Scientist: The target is an ArsR family transcriptional regulator.

Target sequence: METFPTPTGDEVLQMLAALGNPHRMRIVAALSEGRNYVSRLAREIGMSRPLLHMHLQRLEAAGLVTGTLELSEGGKAMKYFEVTPFVLHLTPETVADAARTLTDQDESKNETASTTKGAK

Starting minibinder: SAALREIMEILLQGYEEADDEDKKAYEGLFAKLKRGGKEYFRKMSAMDMDELERFIEKKMKKIEKELEQ

A model of the two together, with the target as the first chain:
């Protein structure tokens, strides 16, 4: 069942930014094989836990994975992640359509590299 | 309100959720950032999220090499 709403340009940009990293692509691939918790996933991928947590949060903020807390037998919370199903259909036409809905980039993107001339 | 605040919140949340073994990896990272002091804070405050990810990745790889020795 699987009508996916057409994402806005900002949503397309967010999804592409999250997927535009080889580590995050590998994380999605690993989670496609089944839900997993952070320490086991980190060992399977060969990635440090803090770095993996950082990537998982970027993916979750983009809606590409979902984290769920579960309690272990010792009462500790363990966070599991799984893929949230998504489809992104990209052609020059769909990119052009998405671009029409971008919110204008006032200054949030420019503050890291440029002067703050357009801070308003 | 910088990307730095967001990434530190992410790291602290991960630390809170980690079991005792996993907490050690976070503690190593936090100690490294603390040793960098004001210079690291200044650099990281000017970074966006992508730059912060790469900075942290570089530090974690360095920590992993030090542990091998």
């Amino acid at each position: 069942m699987e009508t996916f709403p057409t994402p806005t340009g900002d949503e397309v940009l967010q999804m592409l930014a999250a997927l535009g990293n080889p580590h995050r692509m590998r994380i999605v691939a690993a989670l496609s094989e089944g839900r997993n918790y952070v320490s086991r996933l980190a060992r399977e991928i060969g990635m440090s836990r803090p770095l993996l947590h950082m990537h998982l949060q970027r993916l979750e903020a983009a809606g590409l994975v979902t984290g769920t807390l579960e309690l272990s037998e010792g009462g500790k919370a363990m966070k599991y992640f799984e893929v949230t199903p998504f489809v992104l259909h990209l052609t020059p036409e769909t990119v052009a359509d998405a671009a029409r809905t971008l919110t204008d980039q006032d200054e949030s993107k420019n503050e890291t590299a440029s002067t703050t001339k357009g801070a308003k | 309100s910088a990307a730095l605040r967001e990434i530190m919140e992410i790291l602290l949340q991960g630390y809170e959720e980690a079991d005792d073994e996993d907490k050690k990896a976070y503690e190593g990272l936090f100690a490294k950032l603390k040793r960098g002091g004001k210079e690291y804070f200044r650099k990281m405050s000017a970074m966006d999220m992508d730059e912060l990810e790469r900075f942290i990745e570089k530090k974690m790889k360095k920590i992993e090499k030090e542990l091998e020795q």

Colleague: Every structure and outcome here comes from prediction, with nothing measured at the bench.

Scientist: What does Met47Glu do? This binder loop residue has no stable contact with the target.

Colleague: Predicted affinity falls sharply, and the mutant cannot be placed reliably. Contacts don't explain it; perhaps the methionine supports the binder's own fold.

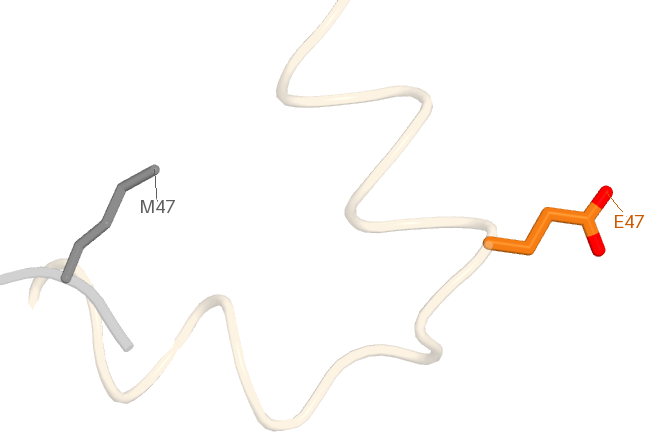
Met47Glu overlaid on the earlier pose, with no target residue near enough to draw; close-ups show old side chains gray, new ones orange and target residues blue. These views use one predicted model apiece and draw its polar contacts as dashes; the text goes by what most predictions agree on, which may be fewer bonds.

Scientist: And Asp48Asn, next door and also without a steady partner?

Colleague: The calculation is essentially indifferent. Asparagine finds no partner either, so the charge seems dispensable. The starting design remains the reference.

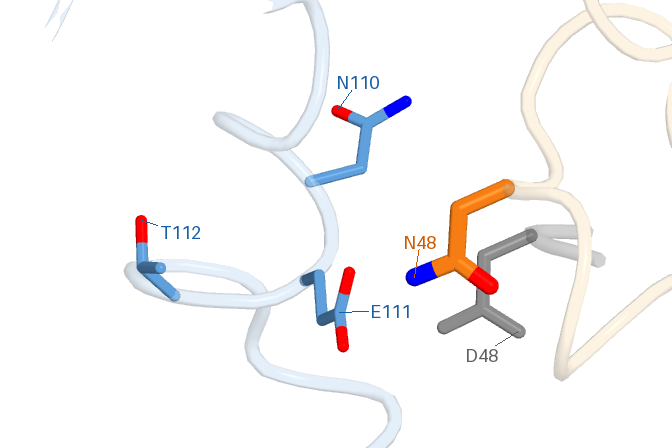
Asp48Asn with target Asn110, Glu111 and Thr112.

Scientist: Ile56 in helix 4 rests against target Met54. What about Ile56Arg?

Colleague: A large predicted loss, with no dependable pose. A long, charged side chain probably suits this nonpolar contact poorly.

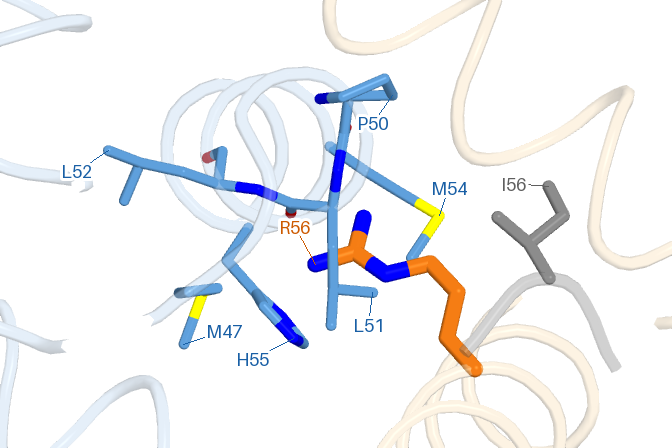
Ile56Arg overlaid on the earlier pose, near target Pro50, Leu51, Met54 and His55.

Scientist: Take Ile7Met + Ile10Leu + Glu57Pro. Ile7 meets target Met54, Ile10 meets His53 and Gln57, and Glu57 hydrogen-bonds to His23 and touches Leu51.

Colleague: The modelled interaction gets weaker, and its geometry is uncertain. Proline would remove the side-chain hydrogen bond and could kink helix 4, but any of these mutations may contribute.

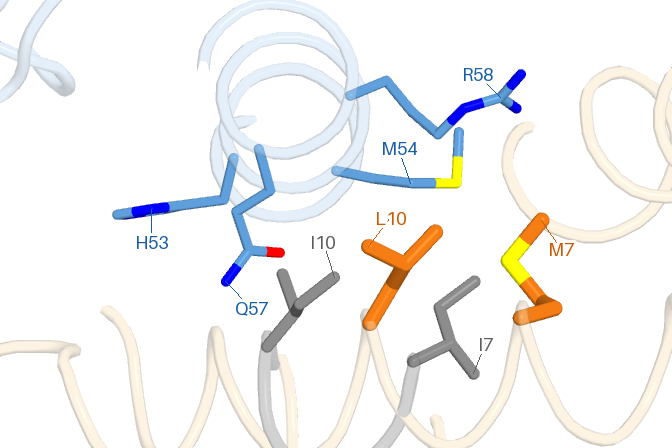
Ile7Met and Ile10Leu with target His53, Met54, Gln57 and Arg58.

Scientist: What about Leu11Tyr + Gly14Asp + Asp19Leu? Leu11 lies against target Pro50, while Gly14 grazes His53 and Asp19 grazes Lys76.

Colleague: That is strongly disfavored by the calculation, and no clear binding mode emerges. Larger side chains at 11 and 14 might crowd helix 1 off the target, though their effects can't be separated from the loop mutation.

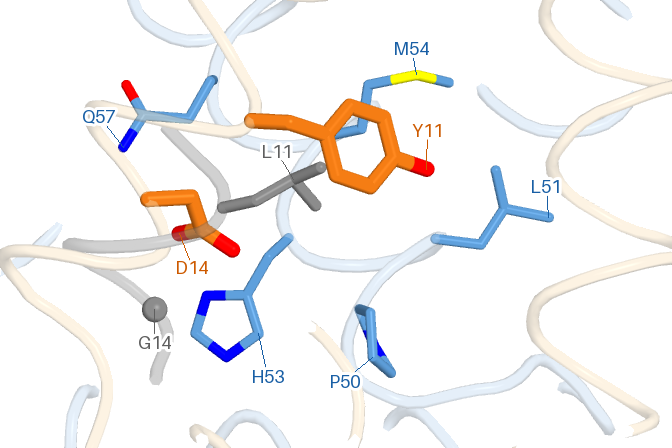
Leu11Tyr and Gly14Asp with target Pro50, His53 and Met54.

Scientist: Glu17 in helix 1 leans on target Leu69. How does Glu17Tyr fare?

Colleague: Predicted affinity hardly moves. Tyrosine makes no lasting contact, which suggests the Leu69 contact is worth little. The reference keeps glutamate.

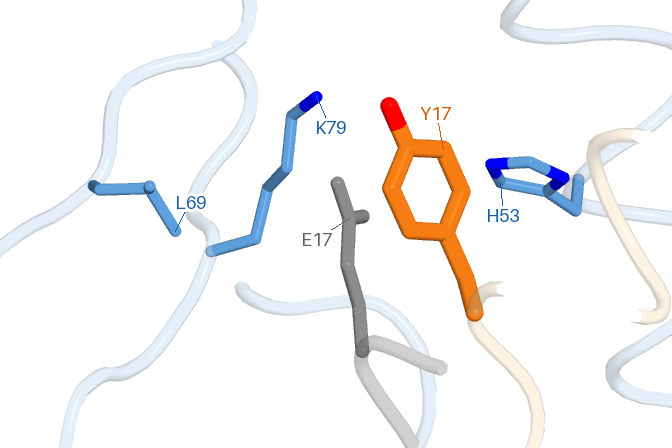
Glu17Tyr with target His53, Leu69 and Lys79.

Scientist: And Glu53Lys? This helix 4 glutamate forms salt bridges with target Arg24 and Arg58 and touches Met54.

Colleague: It is expected to reduce affinity greatly, and no convincing pose remains. Reversing the charge beside those arginines presumably turns attraction into repulsion.

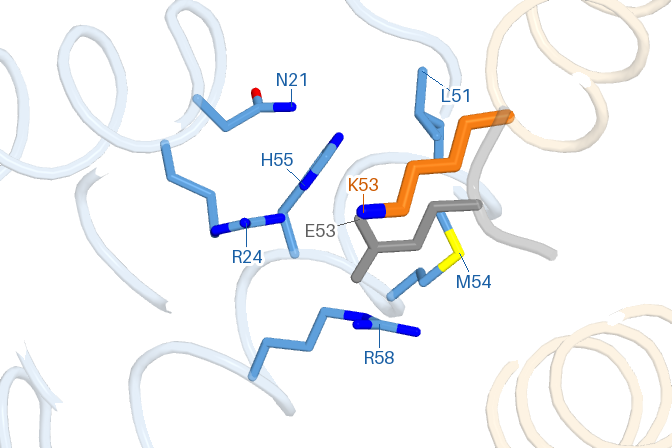
Glu53Lys with target Arg24, Met54 and Arg58.

Scientist: How about Asp22Pro + Glu53Val? Asp22 in helix 2 forms a salt bridge with target Arg49, and Glu53 pairs with Arg24 and Arg58.

Colleague: Predicted affinity drops steeply, and the placement is unreliable. Neither replacement can pair with arginine, a plausible cause, although proline may also disturb the helix.

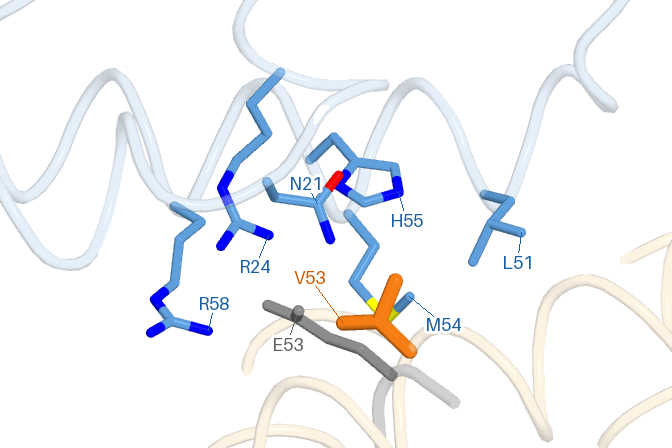
Glu53Val with target Arg24, Met54 and Arg58.

Scientist: Consider Gly14Arg + Asp20His + Asp48Met. Gly14 brushes target His53, Asp20 brushes Lys76, and Asp48 has no regular contact.

Colleague: The modelled interaction gets much weaker, with no trustworthy pose. Arginine may be too bulky at 14, and together the mutations make the binder more positive against an arginine-rich surface. No single culprit is established.

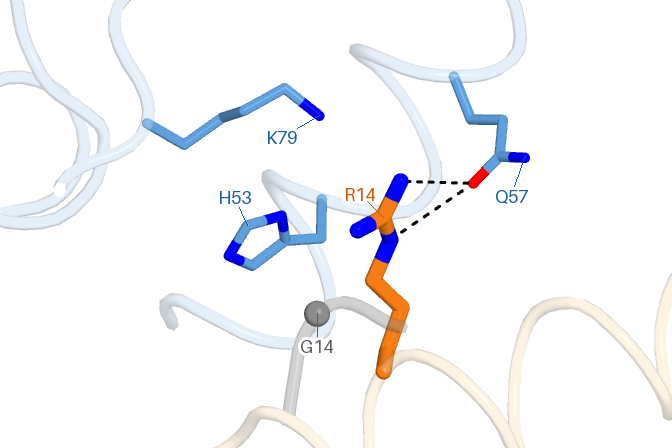
Gly14Arg with target His53, Gln57 and Lys79.

Scientist: What does Asp19Pro do? That loop aspartate only just reaches target Lys76.

Colleague: It is expected to enhance affinity, and becomes the reference. Proline only skims target Ser39 and Arg49, so the benefit may come from stiffening the turn into helix 2.

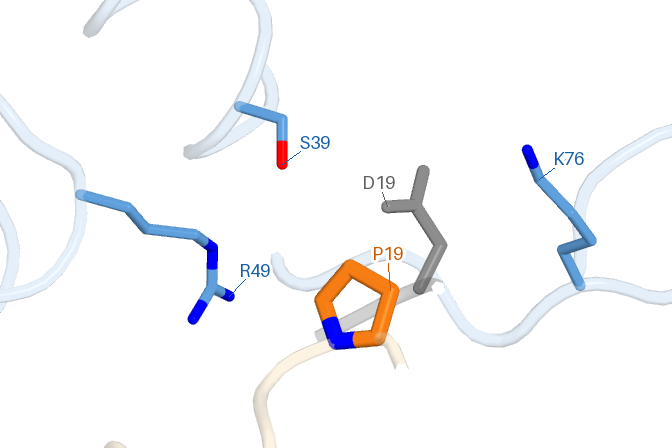
Asp19Pro with target Ser39, Arg49 and Lys76.

Scientist: On that background, what about Ile56Leu + Lys58Glu? Ile56 sits against target Met54, while Lys58 has no consistent partner.

Colleague: Predicted affinity rises, and both mutations join the reference. Leu56 only lightly touches target Leu51 and Met54, and Glu58 has no steady contact. Leucine's helix preference or the more negative overall charge could help, but neither is isolated.

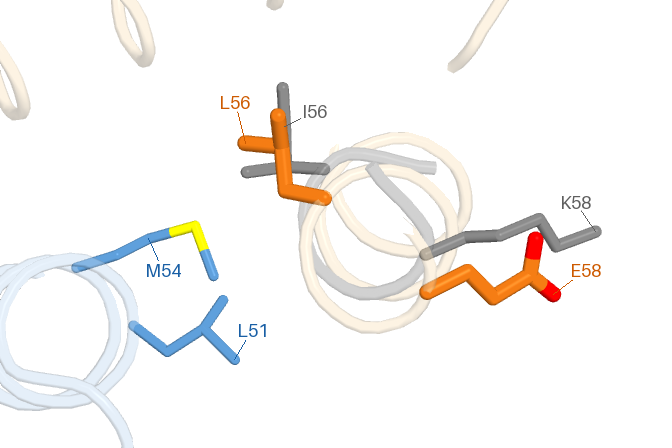
Ile56Leu and Lys58Glu with target Leu51 and Met54.

Scientist: In this reference, Glu17 forms a salt bridge with target Lys79. What happens with Glu17Val?

Colleague: The predicted loss is large. Valine holds no contact and the binder shifts: Asp22 loses its hydrogen bond to target Ser39, Tyr26 leaves Arg49, and Glu57 stops packing against His23. The salt bridge may anchor this pose. Tyrosine was tolerated in a design lacking that bridge, though valine's poor fit in helices could matter too.

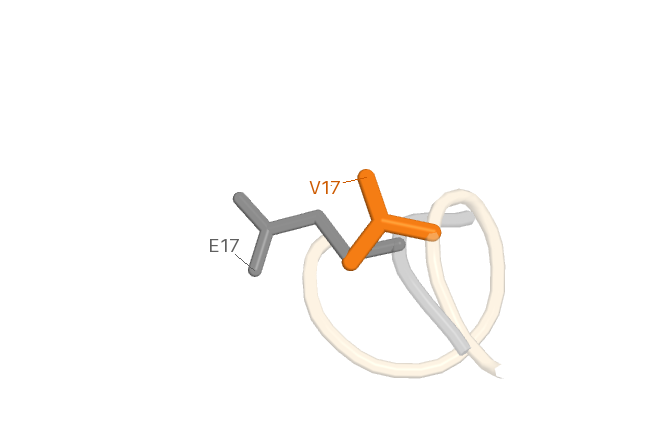
Glu17Val with the old binder overlaid on the new pose and no target residue near enough to draw.

Scientist: And Ile10Leu + Met60Leu? Ile10 has a backbone hydrogen bond with target His53 and touches Gln57; Met60 covers Pro50 and Leu51.

Colleague: The calculation disfavors the pair, so the reference stands. Leu10 now meets target Met54, Gln57 and Arg58, with the backbone bond moving to Gln57, while Leu60 keeps the same partners. Binder Glu17 gains a hydrogen bond to target His53 and Glu64 reaches Ser48, but Tyr26 loses Arg49. The new contacts apparently don't make up for the old, and either mutation could be responsible.

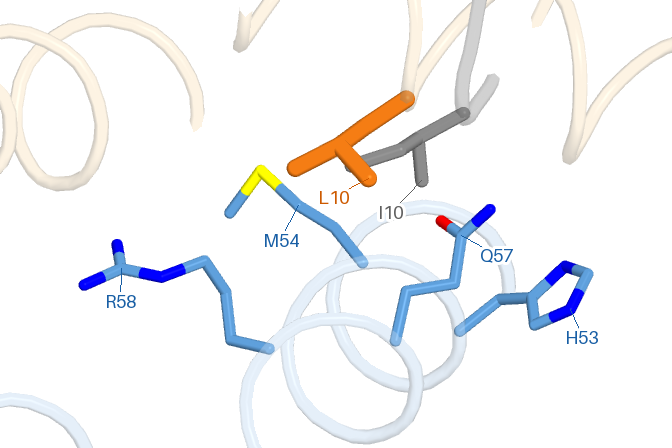
Ile10Leu with target His53, Met54, Gln57 and Arg58.

Scientist: What about Glu57Asp? The glutamate hydrogen-bonds to target His23 and nestles against both it and Leu51.

Colleague: Predicted affinity falls a long way. Aspartate retains only Leu51, the pose moves, and binder Tyr26 comes off target Arg49. The charge is unchanged, so the shorter side chain probably just cannot reach His23.

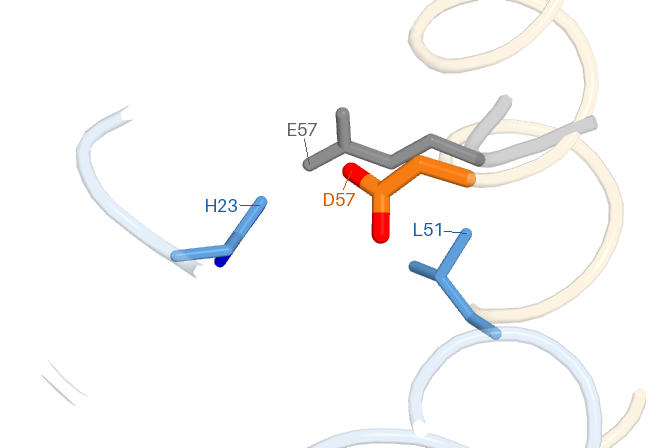
Glu57Asp with target His23 and Leu51.

Scientist: Arg54 in helix 4 makes no persistent target contact. What does Arg54Val do?

Colleague: The modelled interaction stays about the same, and the mutation isn't kept. Valine also stays clear of the target, which likely explains the tolerance.

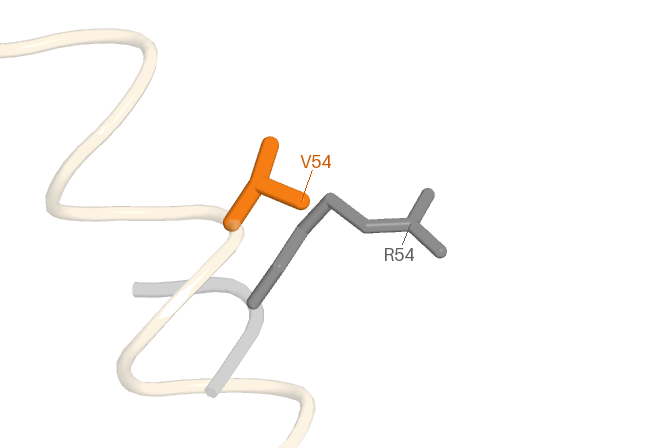
Arg54Val, with no target residue near enough to draw.

Scientist: How about Ala3Pro + Ala25Glu + Glu51Gln? Ala25 in helix 2 touches target Pro50; the others have no steady partners.

Colleague: A predicted gain, and all are carried forward. Glu25 keeps Pro50 and adds packing, a salt bridge and a hydrogen bond to the backbone of target Arg49. Pro3 and Gln51 remain out of contact, making Glu25 the likeliest contributor, though it is never tested alone.

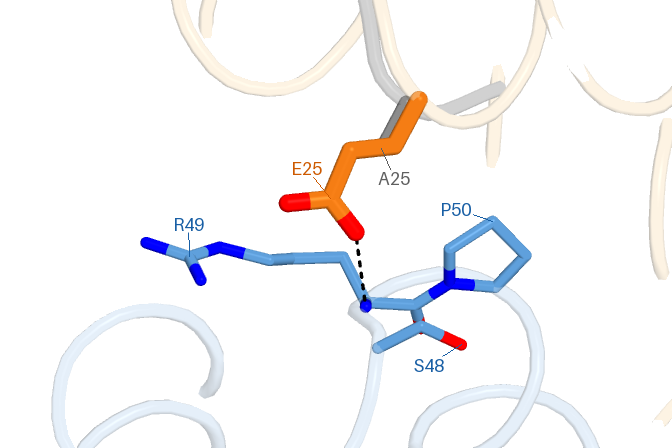
Ala25Glu with target Ser48, Arg49 and Pro50.

Scientist: Which design comes out best overall?

Colleague: That last mutant, carrying Ala3Pro + Asp19Pro + Ala25Glu + Glu51Gln + Ile56Leu + Lys58Glu. Its predicted affinity is far above the start's, and its interface is modelled with confidence.

Final sequence: SAPLREIMEILLQGYEEAPDEDKKEYEGLFAKLKRGGKEYFRKMSAMDMDQLERFLEEKMKKIEKELEQ

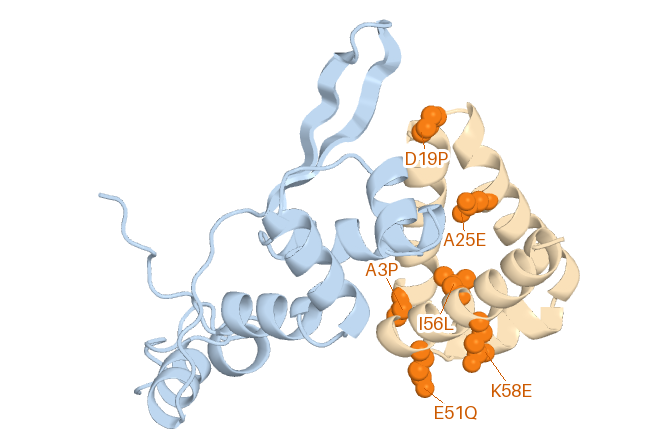
The final complex, with the target pale blue, the binder pale orange and side chains differing from the start as orange spheres.

Scientist: So what does this target want from a binder?

Colleague: The predictions favor acidic side chains around a nonpolar core. Binder Glu53 pairs with target Arg24 and Arg58, Asp50 with Arg58, Asp22 and Glu25 with Arg49, and Glu17 with Lys79. Position 57 appears to need glutamate's length to reach target His23.

In the core, binder Ile7 covers target Met54, Leu11 and Tyr26 cover Pro50, and Met60 meets Ser48 and Leu51. Ile10 and Gly14 lie close enough for backbone hydrogen bonds with target His53. Proline is favored in the binder's loop at 19.

The calculations argue against positive charge at binder positions 53 and 56, shortening Glu57, valine at 17 and glutamate in place of Met47. Bulk at 14 and leucine at 10 or 60 also look risky, though that evidence comes only from combined mutations.